Antibody Fv design against a putative pterin-4-alpha-carbinolamine dehydratase

The starting design was an antibody Fv that sat against a helix and neighbouring loops of a putative pterin-4-alpha-carbinolamine dehydratase from Methanobacteriaceae. All structures and binding effects here were predicted by models, not measured in experiments.

Target: MSLPQLLSQKEIEQNSSQLDNWSVLENRYLVSVFEFPDFVNALEFTVKVGLVAEEMQHHPEINLSWGKVALEITTDDMGGLTELDFLFALKVNKLFE

Starting design: VH: EVQLQQSGAELVKPGASVKLSCTASGFSITTRSIHWVKQRPEQGLEWIGRIRLRLGSTKYDPKFQGKATITADTSSNSAYLQLSSLTSEDTAVYYCSRRNSLDDPDYWGQGTLVTVSA VL: DIQMTQSPSSLSASLGGKVTITCKASQDIYNDLAWYQHKPGKGPRLLIHYADKLQPGIPSRFSGSGSGRDYSFSISNLEPEDIATYYCLQDLYTSTFGGGTKLEIK

Backbone model:
Amino acid sequence: MSLPQLLSQKEIEQNSSQLDNWSVLENRYLVSVFEFPDFVNALEFTVKVGLVAEEMQHHPEINLSWGKVALEITTDDMGGLTELDFLFALKVNKLFE
Amino acid sequence: EVQLQQSGAELVKPGASVKLSCTASGFSITTRSIHWVKQRPEQGLEWIGRIRLRLGSTKYDPKFQGKATITADTSSNSAYLQLSSLTSEDTAVYYCSRRNSLDDPDYWGQGTLVTVSA
Amino acid sequence: DIQMTQSPSSLSASLGGKVTITCKASQDIYNDLAWYQHKPGKGPRLLIHYADKLQPGIPSRFSGSGSGRDYSFSISNLEPEDIATYYCLQDLYTSTFGGGTKLEIK
């Protein structure tokens, strides 16, 4: 089984420059906020995000509120950001398009 | 019912610019990326770029930087491809497309022929 | 940017046979690879996405596989309507088509 490697600061900058709509917090977290016209659309998005997380076996913190889904992800086992965090963010962006 | 309707064929002179349109029906362009693809018979398919309105993002293949400009107008539900400083190498069919998502198929416009002729 | 190397550029095969086309990416694309069929006078048709996921309505004789940088696409039980040019497309951050493979059936 291959475990993800902790990314260097340069690698984080490289990955972040290619990633739309996400911010790096403390070189440790990827965060984003997604907005919707109502709660139902935000809930539907939350379910799709959850399915991506389960498929990857890599899970974010999800905050669902009226018209808004806030996401935060990190690789806790490694204490920072790995390729899996960025891959997750890419997959989420494709849900949102 | 999802459709992408492209503007008609263009005959243009070298050095000029042209602006092609792609009008969506059955979905809003604010919810999906619109991609542009160039097709020349001997050169195959080339991805030009995409606009992702929901994320405020536009990306281009490096070969088309400075050549192509992709914009959109949400009120007309249309995306546009502008090609500048036209040469004979810009003679091609140009497609717009909406890429598939998790559960959705992709959709393509019918293509627009651009002919660059002196 | 990510380059895609598609092989072979052309193929000839018999009806009922099997062909395999490959694409190699210049870096890991995490299975974000699609296969398209393109016939003259028509827009491209998506066959497979995420390396191995068959699109609804596409016959199971089409298949895809691969991971990392190396991807394969196969057509078994070739039929006359399979005459077309086939392209891989990586879609990770931006998109890049492979050079294409013209398939002829003799």

H: and L: mark the binder's heavy and light chains, each numbered sequentially, and unprefixed residues belong to the target. CDR-H2 surrounded Asp20 with H:Arg50, H:Arg52, H:Ser57 and H:Lys59, and also reached Phe96 and the terminal Glu97. The light chain lay along the helix carrying Leu87, Leu90 and Lys94.

The first round combined H:p.Arg50Tyr, H:p.Arg52Tyr and L:p.Leu92Tyr. Both arginines had formed salt bridges with Asp20, and the leucine had touched Leu90. Against the starting design, the variant lost heavily on predicted affinity. It could not be placed reliably, perhaps because neutral tyrosines could not replace the charges around Asp20.

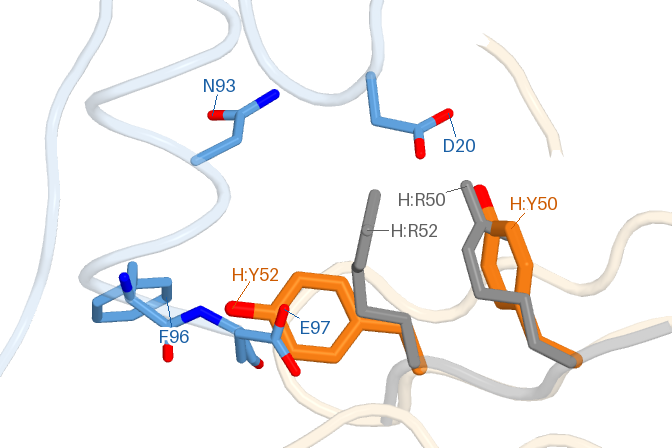
H:p.Arg52Tyr and H:p.Arg50Tyr overlaid on the earlier pose near Asp20 and Glu97, with old side chains gray, new ones orange and target residues blue. The close-ups each come from a single predicted structure, whose polar contacts are dashed; a bond that most other predictions lack is treated as absent in the text.

Round two tried H:p.Arg54Trp, H:p.Ser101Asn and H:p.Leu102Tyr. The arginine had hydrogen-bonded to the Phe96 backbone, the serine had no lasting contact, and the leucine had met Leu95. The mutant was expected to bind far less avidly than the start. Its pose was uncertain, leaving the cause open.

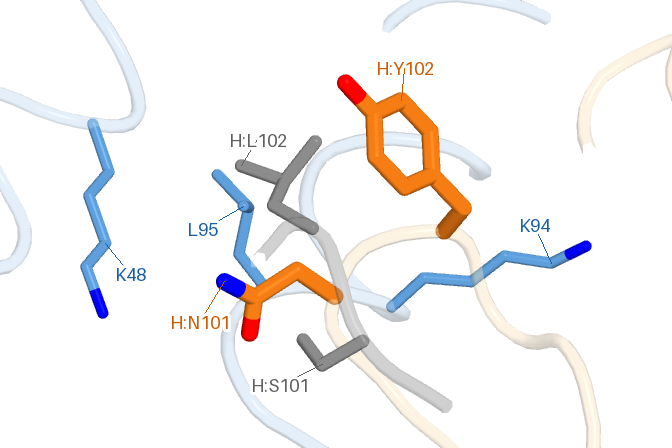
H:p.Leu102Tyr and H:p.Ser101Asn overlaid on the earlier pose near Lys48, Lys94 and Leu95.

Round three made H:p.Arg32Tyr, where the arginine had grazed Glu97, with H:p.Ser101Tyr and H:p.Leu102Phe at the same CDR-H3 sites. Predicted binding worsened sharply, again with no dependable pose. Both rounds had enlarged these CDR-H3 residues, so crowding was possible.

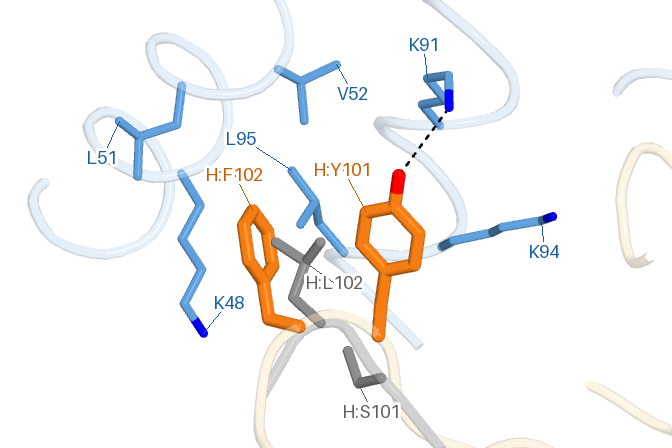
H:p.Leu102Phe and H:p.Ser101Tyr near Lys91, Lys94 and Leu95.

Round four brought H:p.Thr31Phe, H:p.Ser33Ala and L:p.Leu92Tyr. The threonine had brushed Phe96 and Glu97, the serine had hydrogen-bonded to Glu97, and the leucine had rested on Leu90. The predicted consequence was strengthened binding, and this became the best design so far. H:Phe31 only skimmed Phe96, H:Ala33 made a backbone hydrogen bond to it, and L:Tyr92 kept the Leu90 contact. H:Arg32 and H:His35 gained hydrogen bonds to Glu97, so a rearranged hold on the terminus may have helped.

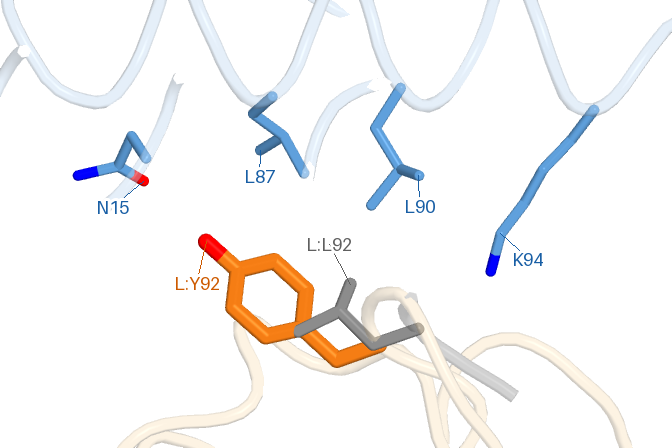
L:p.Leu92Tyr near Leu87, Leu90 and Lys94.

Round five tested H:p.Ser57Glu, L:p.Tyr50Arg and L:p.Tyr93Arg. The serine had hydrogen-bonded to Asp20, L:Tyr50 had grazed Lys91 and Lys94, and L:Tyr93 had bonded to Asn15 while lying against Gln18, Leu19 and Leu90. The swaps weakened modelled binding relative to round four. L:Arg50 paired with Glu55 and L:Arg93 bonded to Asn15 and Gln18, but H:Glu57 put negative charge beside Asp20, which lost its salt bridge to H:Arg50. Repulsion plausibly outweighed the gains.

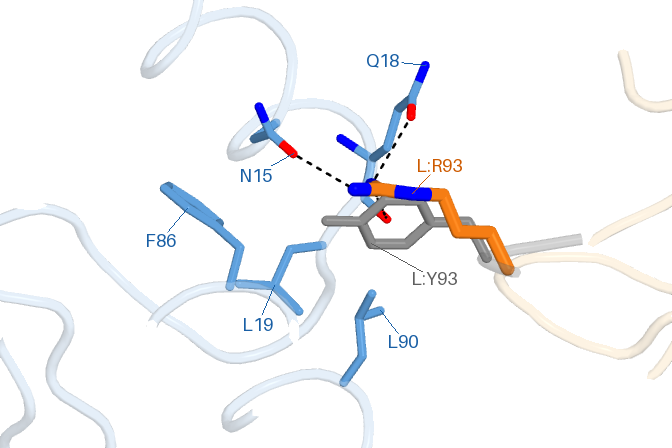
L:p.Tyr93Arg near Asn15, Gln18, Leu19 and Leu90.

Round six made only L:p.Asp32Leu, at a CDR-L1 aspartate that had formed a salt bridge with Lys94. The swap was predicted to favor complex formation far more than round four's design, and it was kept. The leucine nestled against Leu87 and Lys94. A lysine's long stem is nonpolar, and covering it and the nearby leucine was probably worth more than a charge pair that was costly to strip of water.

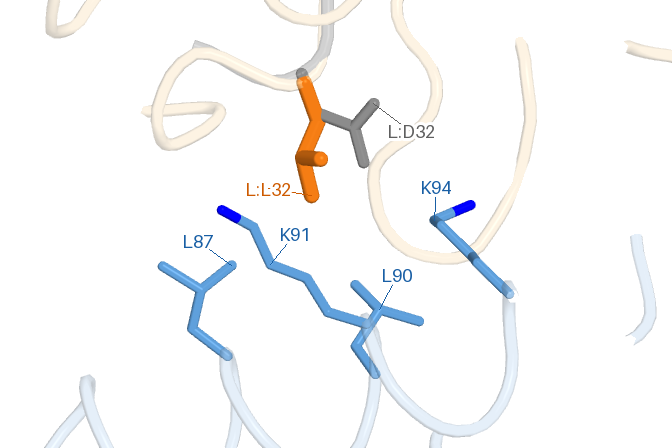
L:p.Asp32Leu near Leu87, Leu90, Lys91 and Lys94.

Round seven combined H:p.Ser28Thr, H:p.Arg32Lys and H:p.Leu55Met. The serine had no stable contact, the arginine had bonded to the Glu97 backbone, and the leucine had touched Asn21, Asn93 and Phe96. Against round six, the variant lost on predicted affinity. H:Thr28 stayed clear of the target, H:Lys32 touched Glu97 without the hydrogen bond, and H:Met55 additionally reached Asp20. Lost bonds from H:Ser101 to the helix backbone, and a lost salt bridge from L:Lys53 to Glu55, may have contributed.

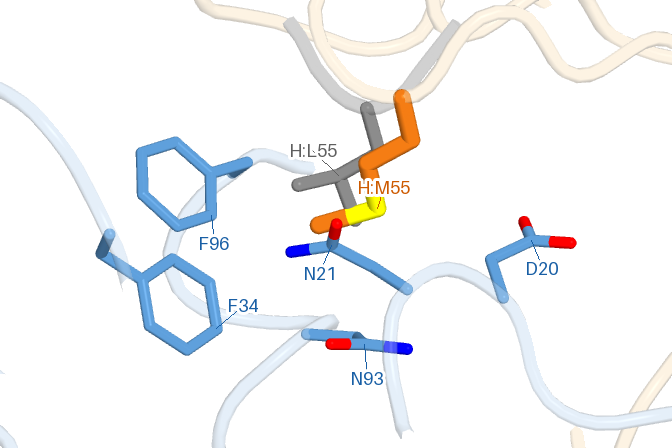
H:p.Leu55Met near Asp20, Asn21, Asn93 and Phe96.

Round eight repeated H:p.Arg32Lys and H:p.Leu55Met, now with H:p.Pro105Glu at a CDR-H3 proline that had no regular target contact. The mutant was expected to bind more avidly than the best design so far, and replaced it. H:Lys32 made a backbone hydrogen bond to Glu97, H:Met55 extended to Glu97, and H:Asn100 bonded to the Lys94 backbone. Neither H:Glu105 nor the previous round's H:Thr28 engaged the target, so their contacts did not explain the opposite outcomes.

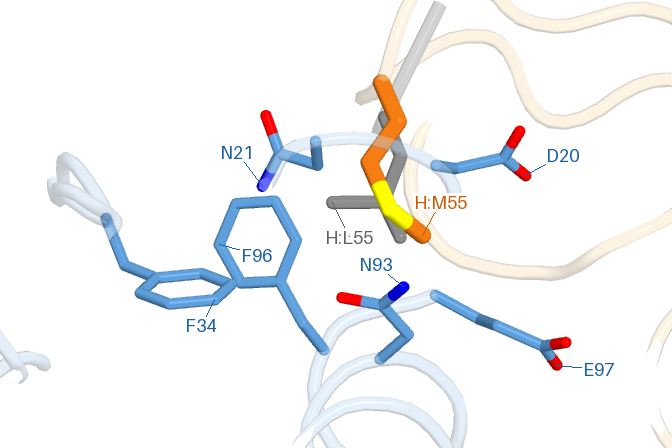
H:p.Leu55Met near Asn21, Asn93, Phe96 and Glu97.

Round nine made the reversion H:p.Phe31Thr along with H:p.Thr58Ile and H:p.Arg99Ile. The phenylalanine and arginine had only brushed the target's terminus, and the threonine had no persistent contact. Predicted binding improved over round eight, and all three were carried forward. The new residues were just as peripheral, but L:Tyr50 now bonded to Glu55 and leaned on Lys91, suggesting an indirect effect.

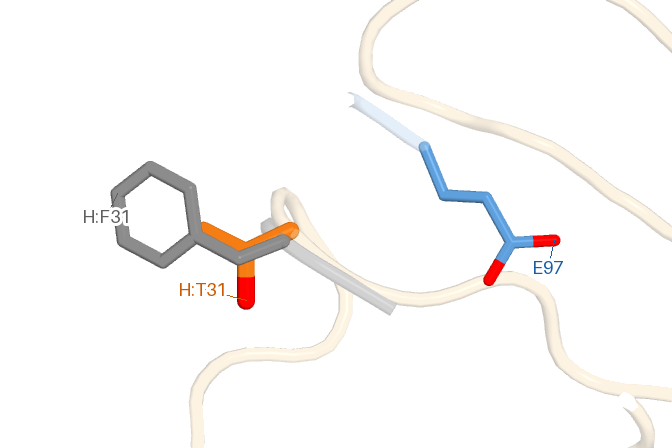
H:p.Phe31Thr near Glu97.

Round ten tested H:p.Met55Gly alone. The methionine had lain among Asp20, Asn21, Asn93, Phe96 and Glu97. The predicted consequence was greatly weakened binding compared with round nine. Glycine retained only a faint contact with Asn21, presumably leaving a gap where a side chain had filled the space between the target's loop and helix.

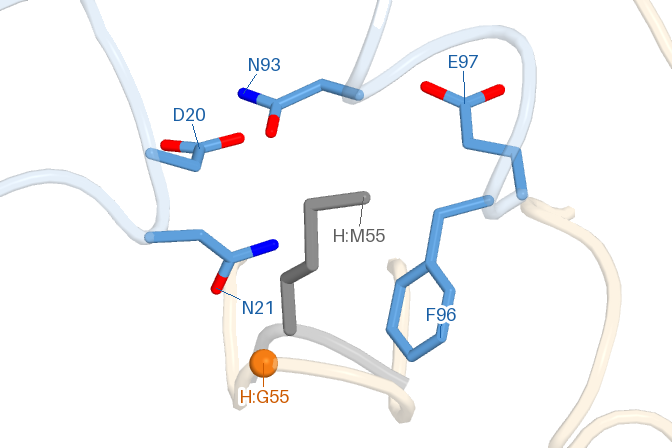
H:p.Met55Gly near Asp20, Asn21, Asn93, Phe96 and Glu97.

Round eleven tried H:p.Ala33His, H:p.Arg50Asn and H:p.Ser57Asn. The alanine had grazed Glu97, while the arginine and serine had held Asp20. The swaps weakened modelled binding greatly against the best design so far. H:His33 bonded to Glu97 and H:Asn57 to Asp20, but H:Asn50 fell out of contact and H:Arg54 lost its bond to Phe96. Neutral hydrogen bonds apparently did not make up for the missing salt bridge.

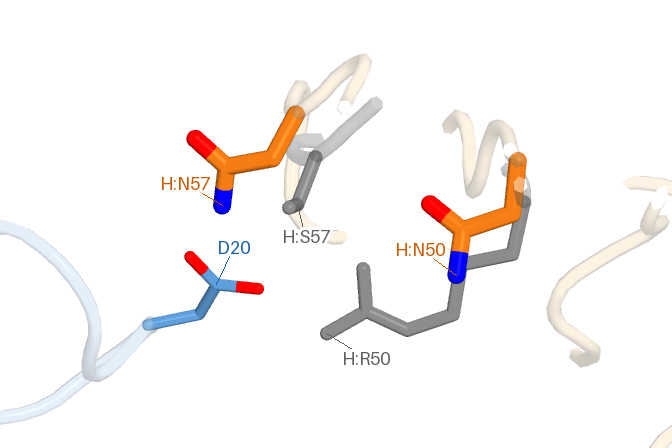
H:p.Ser57Asn and H:p.Arg50Asn near Asp20.

Round twelve combined H:p.Leu102Gln, L:p.Tyr50Glu and L:p.Tyr93Ser. The leucine had lain against Lys91 and Lys94, L:Tyr50 had bonded to Glu55 and Lys91, and L:Tyr93 had spanned Asn15, Gln18, Leu19 and Leu90. The set was predicted to strongly disfavor complex formation relative to round nine. H:Gln102 made only glancing contacts, L:Glu50 faced the like-charged Glu55, and L:Ser93 kept only Gln18. Repulsion and lost packing could both have mattered.

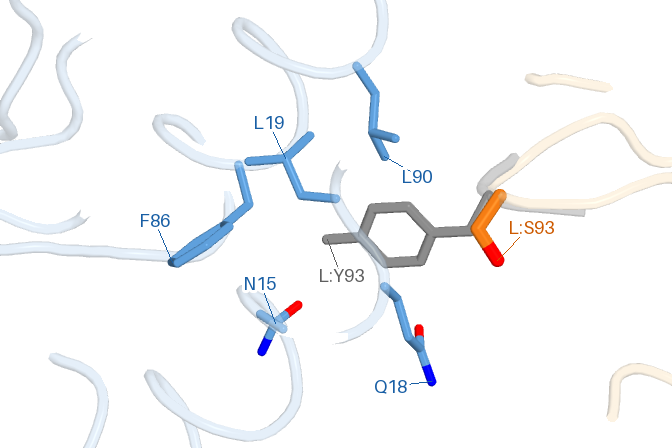
L:p.Tyr93Ser near Asn15, Gln18, Leu19 and Leu90.

Round thirteen made H:p.Arg50Glu, L:p.Tyr30Ser and L:p.Leu32Thr. The arginine had paired with Asp20, the tyrosine had bonded to Glu83 and covered Leu87, and the leucine had rested on Lys94. Against the best design so far, the variant lost heavily on predicted affinity. L:Ser30 bonded to Lys91 instead of Glu83, and L:Thr32 scarcely reached the helix. H:Glu50 made no lasting contact and H:Arg52 also released Asp20, so the charge reversal may have disrupted that whole site.

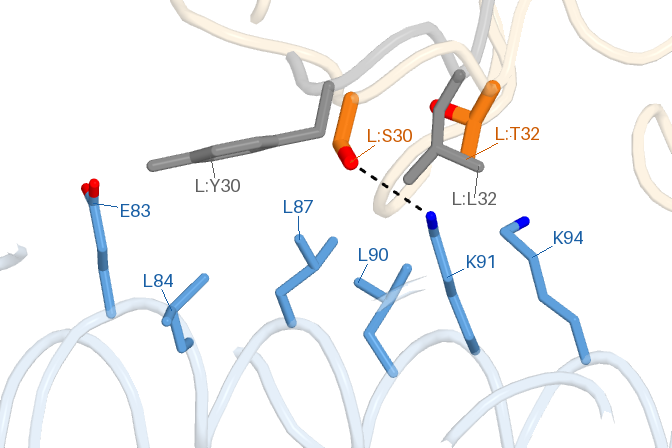
L:p.Tyr30Ser and L:p.Leu32Thr near Glu83, Leu87, Lys91 and Lys94.

Round fourteen brought H:p.Arg54Gly, H:p.Met55Phe and L:p.Tyr93Phe. The arginine had held Phe96 and Glu97, the methionine had filled the space beside Asn93, and the tyrosine had bonded to Asn15. The mutant was expected to bind less avidly than round nine's design. H:Phe55 kept most contacts and added Phe34, but H:Gly54 disengaged, and L:Phe93 kept its packing without the hydrogen bond. The lost polar contacts were a plausible cost.

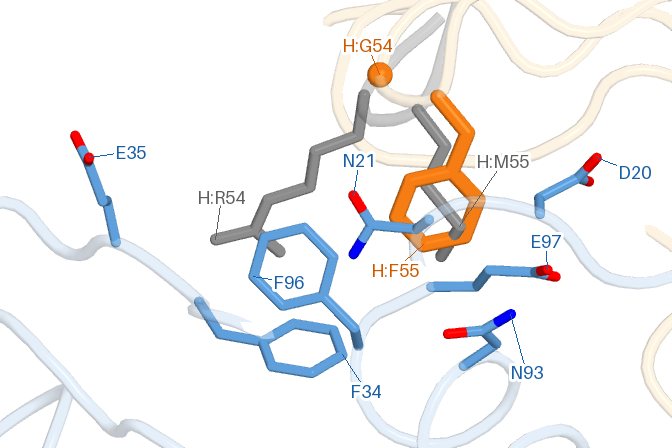
H:p.Met55Phe and H:p.Arg54Gly near Phe34, Asn93, Phe96 and Glu97.

Round fifteen tested H:p.Ala33Ser, H:p.Ile99Gly and L:p.Tyr93Leu. The alanine and isoleucine had skimmed Glu97, and the tyrosine had reached from Asn15 to Leu90. Predicted binding worsened sharply relative to round nine. H:Ser33 bonded to Glu97 through its backbone, H:Gly99 had no stable contact, and L:Leu93 touched only Asn15 and Leu19. Losing the aromatic ring may have hurt, as may the loss of the salt bridge between H:Arg52 and Glu97.

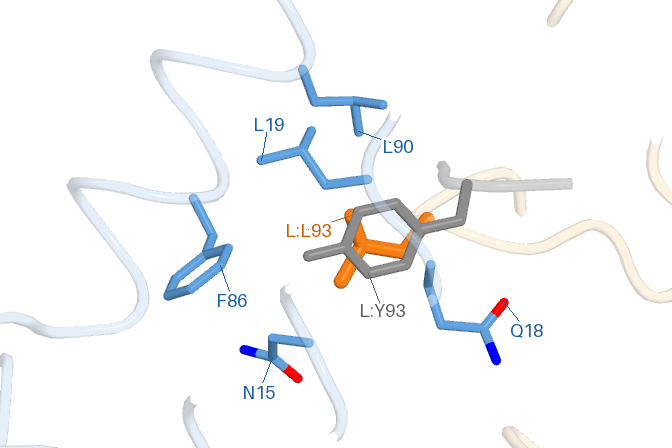
L:p.Tyr93Leu near Asn15, Gln18, Leu19 and Leu90.

The best design overall came from round nine, with a confidently modelled interface and far better predicted binding than the start. It carried H:p.Arg32Lys, H:p.Ser33Ala, H:p.Leu55Met, H:p.Thr58Ile, H:p.Arg99Ile, H:p.Pro105Glu, L:p.Asp32Leu and L:p.Leu92Tyr.

Final design: VH: EVQLQQSGAELVKPGASVKLSCTASGFSITTKAIHWVKQRPEQGLEWIGRIRLRMGSIKYDPKFQGKATITADTSSNSAYLQLSSLTSEDTAVYYCSRINSLDDEDYWGQGTLVTVSA VL: DIQMTQSPSSLSASLGGKVTITCKASQDIYNLLAWYQHKPGKGPRLLIHYADKLQPGIPSRFSGSGSGRDYSFSISNLEPEDIATYYCLQDYYTSTFGGGTKLEIK

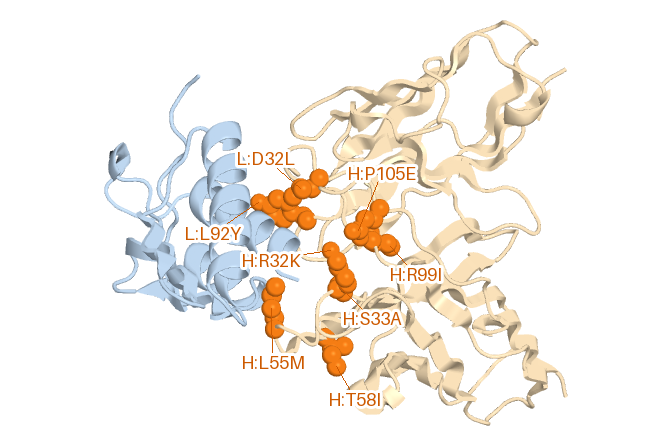
The final complex, with the target pale blue, the binder pale orange and side chains that differ from the start as orange spheres.

The clearest preferences in the predictions, each isolated by a single swap, were leucine over aspartate at L:32, against Lys94, and a space-filling side chain such as methionine over glycine at H:55, beside Asn93 and Phe96.

With less certainty, since these positions changed in groups, the predictions favored H:Arg50 and H:Arg52 around Asp20, a neutral hydrogen-bonding residue at H:57, and H:Arg54 at Phe96. They also favored leucine at H:102 against the helix lysines, and tyrosines at L:30, L:50 and L:93, which combined packing with hydrogen bonds to Glu83, Glu55 and Asn15 respectively. L:Asp91, never varied, supplied a salt bridge to Lys94. The changes to avoid, on these predictions, were acidic side chains near Asp20 or Glu55, aromatic bulk at H:102, and trimming the large side chains that covered the target.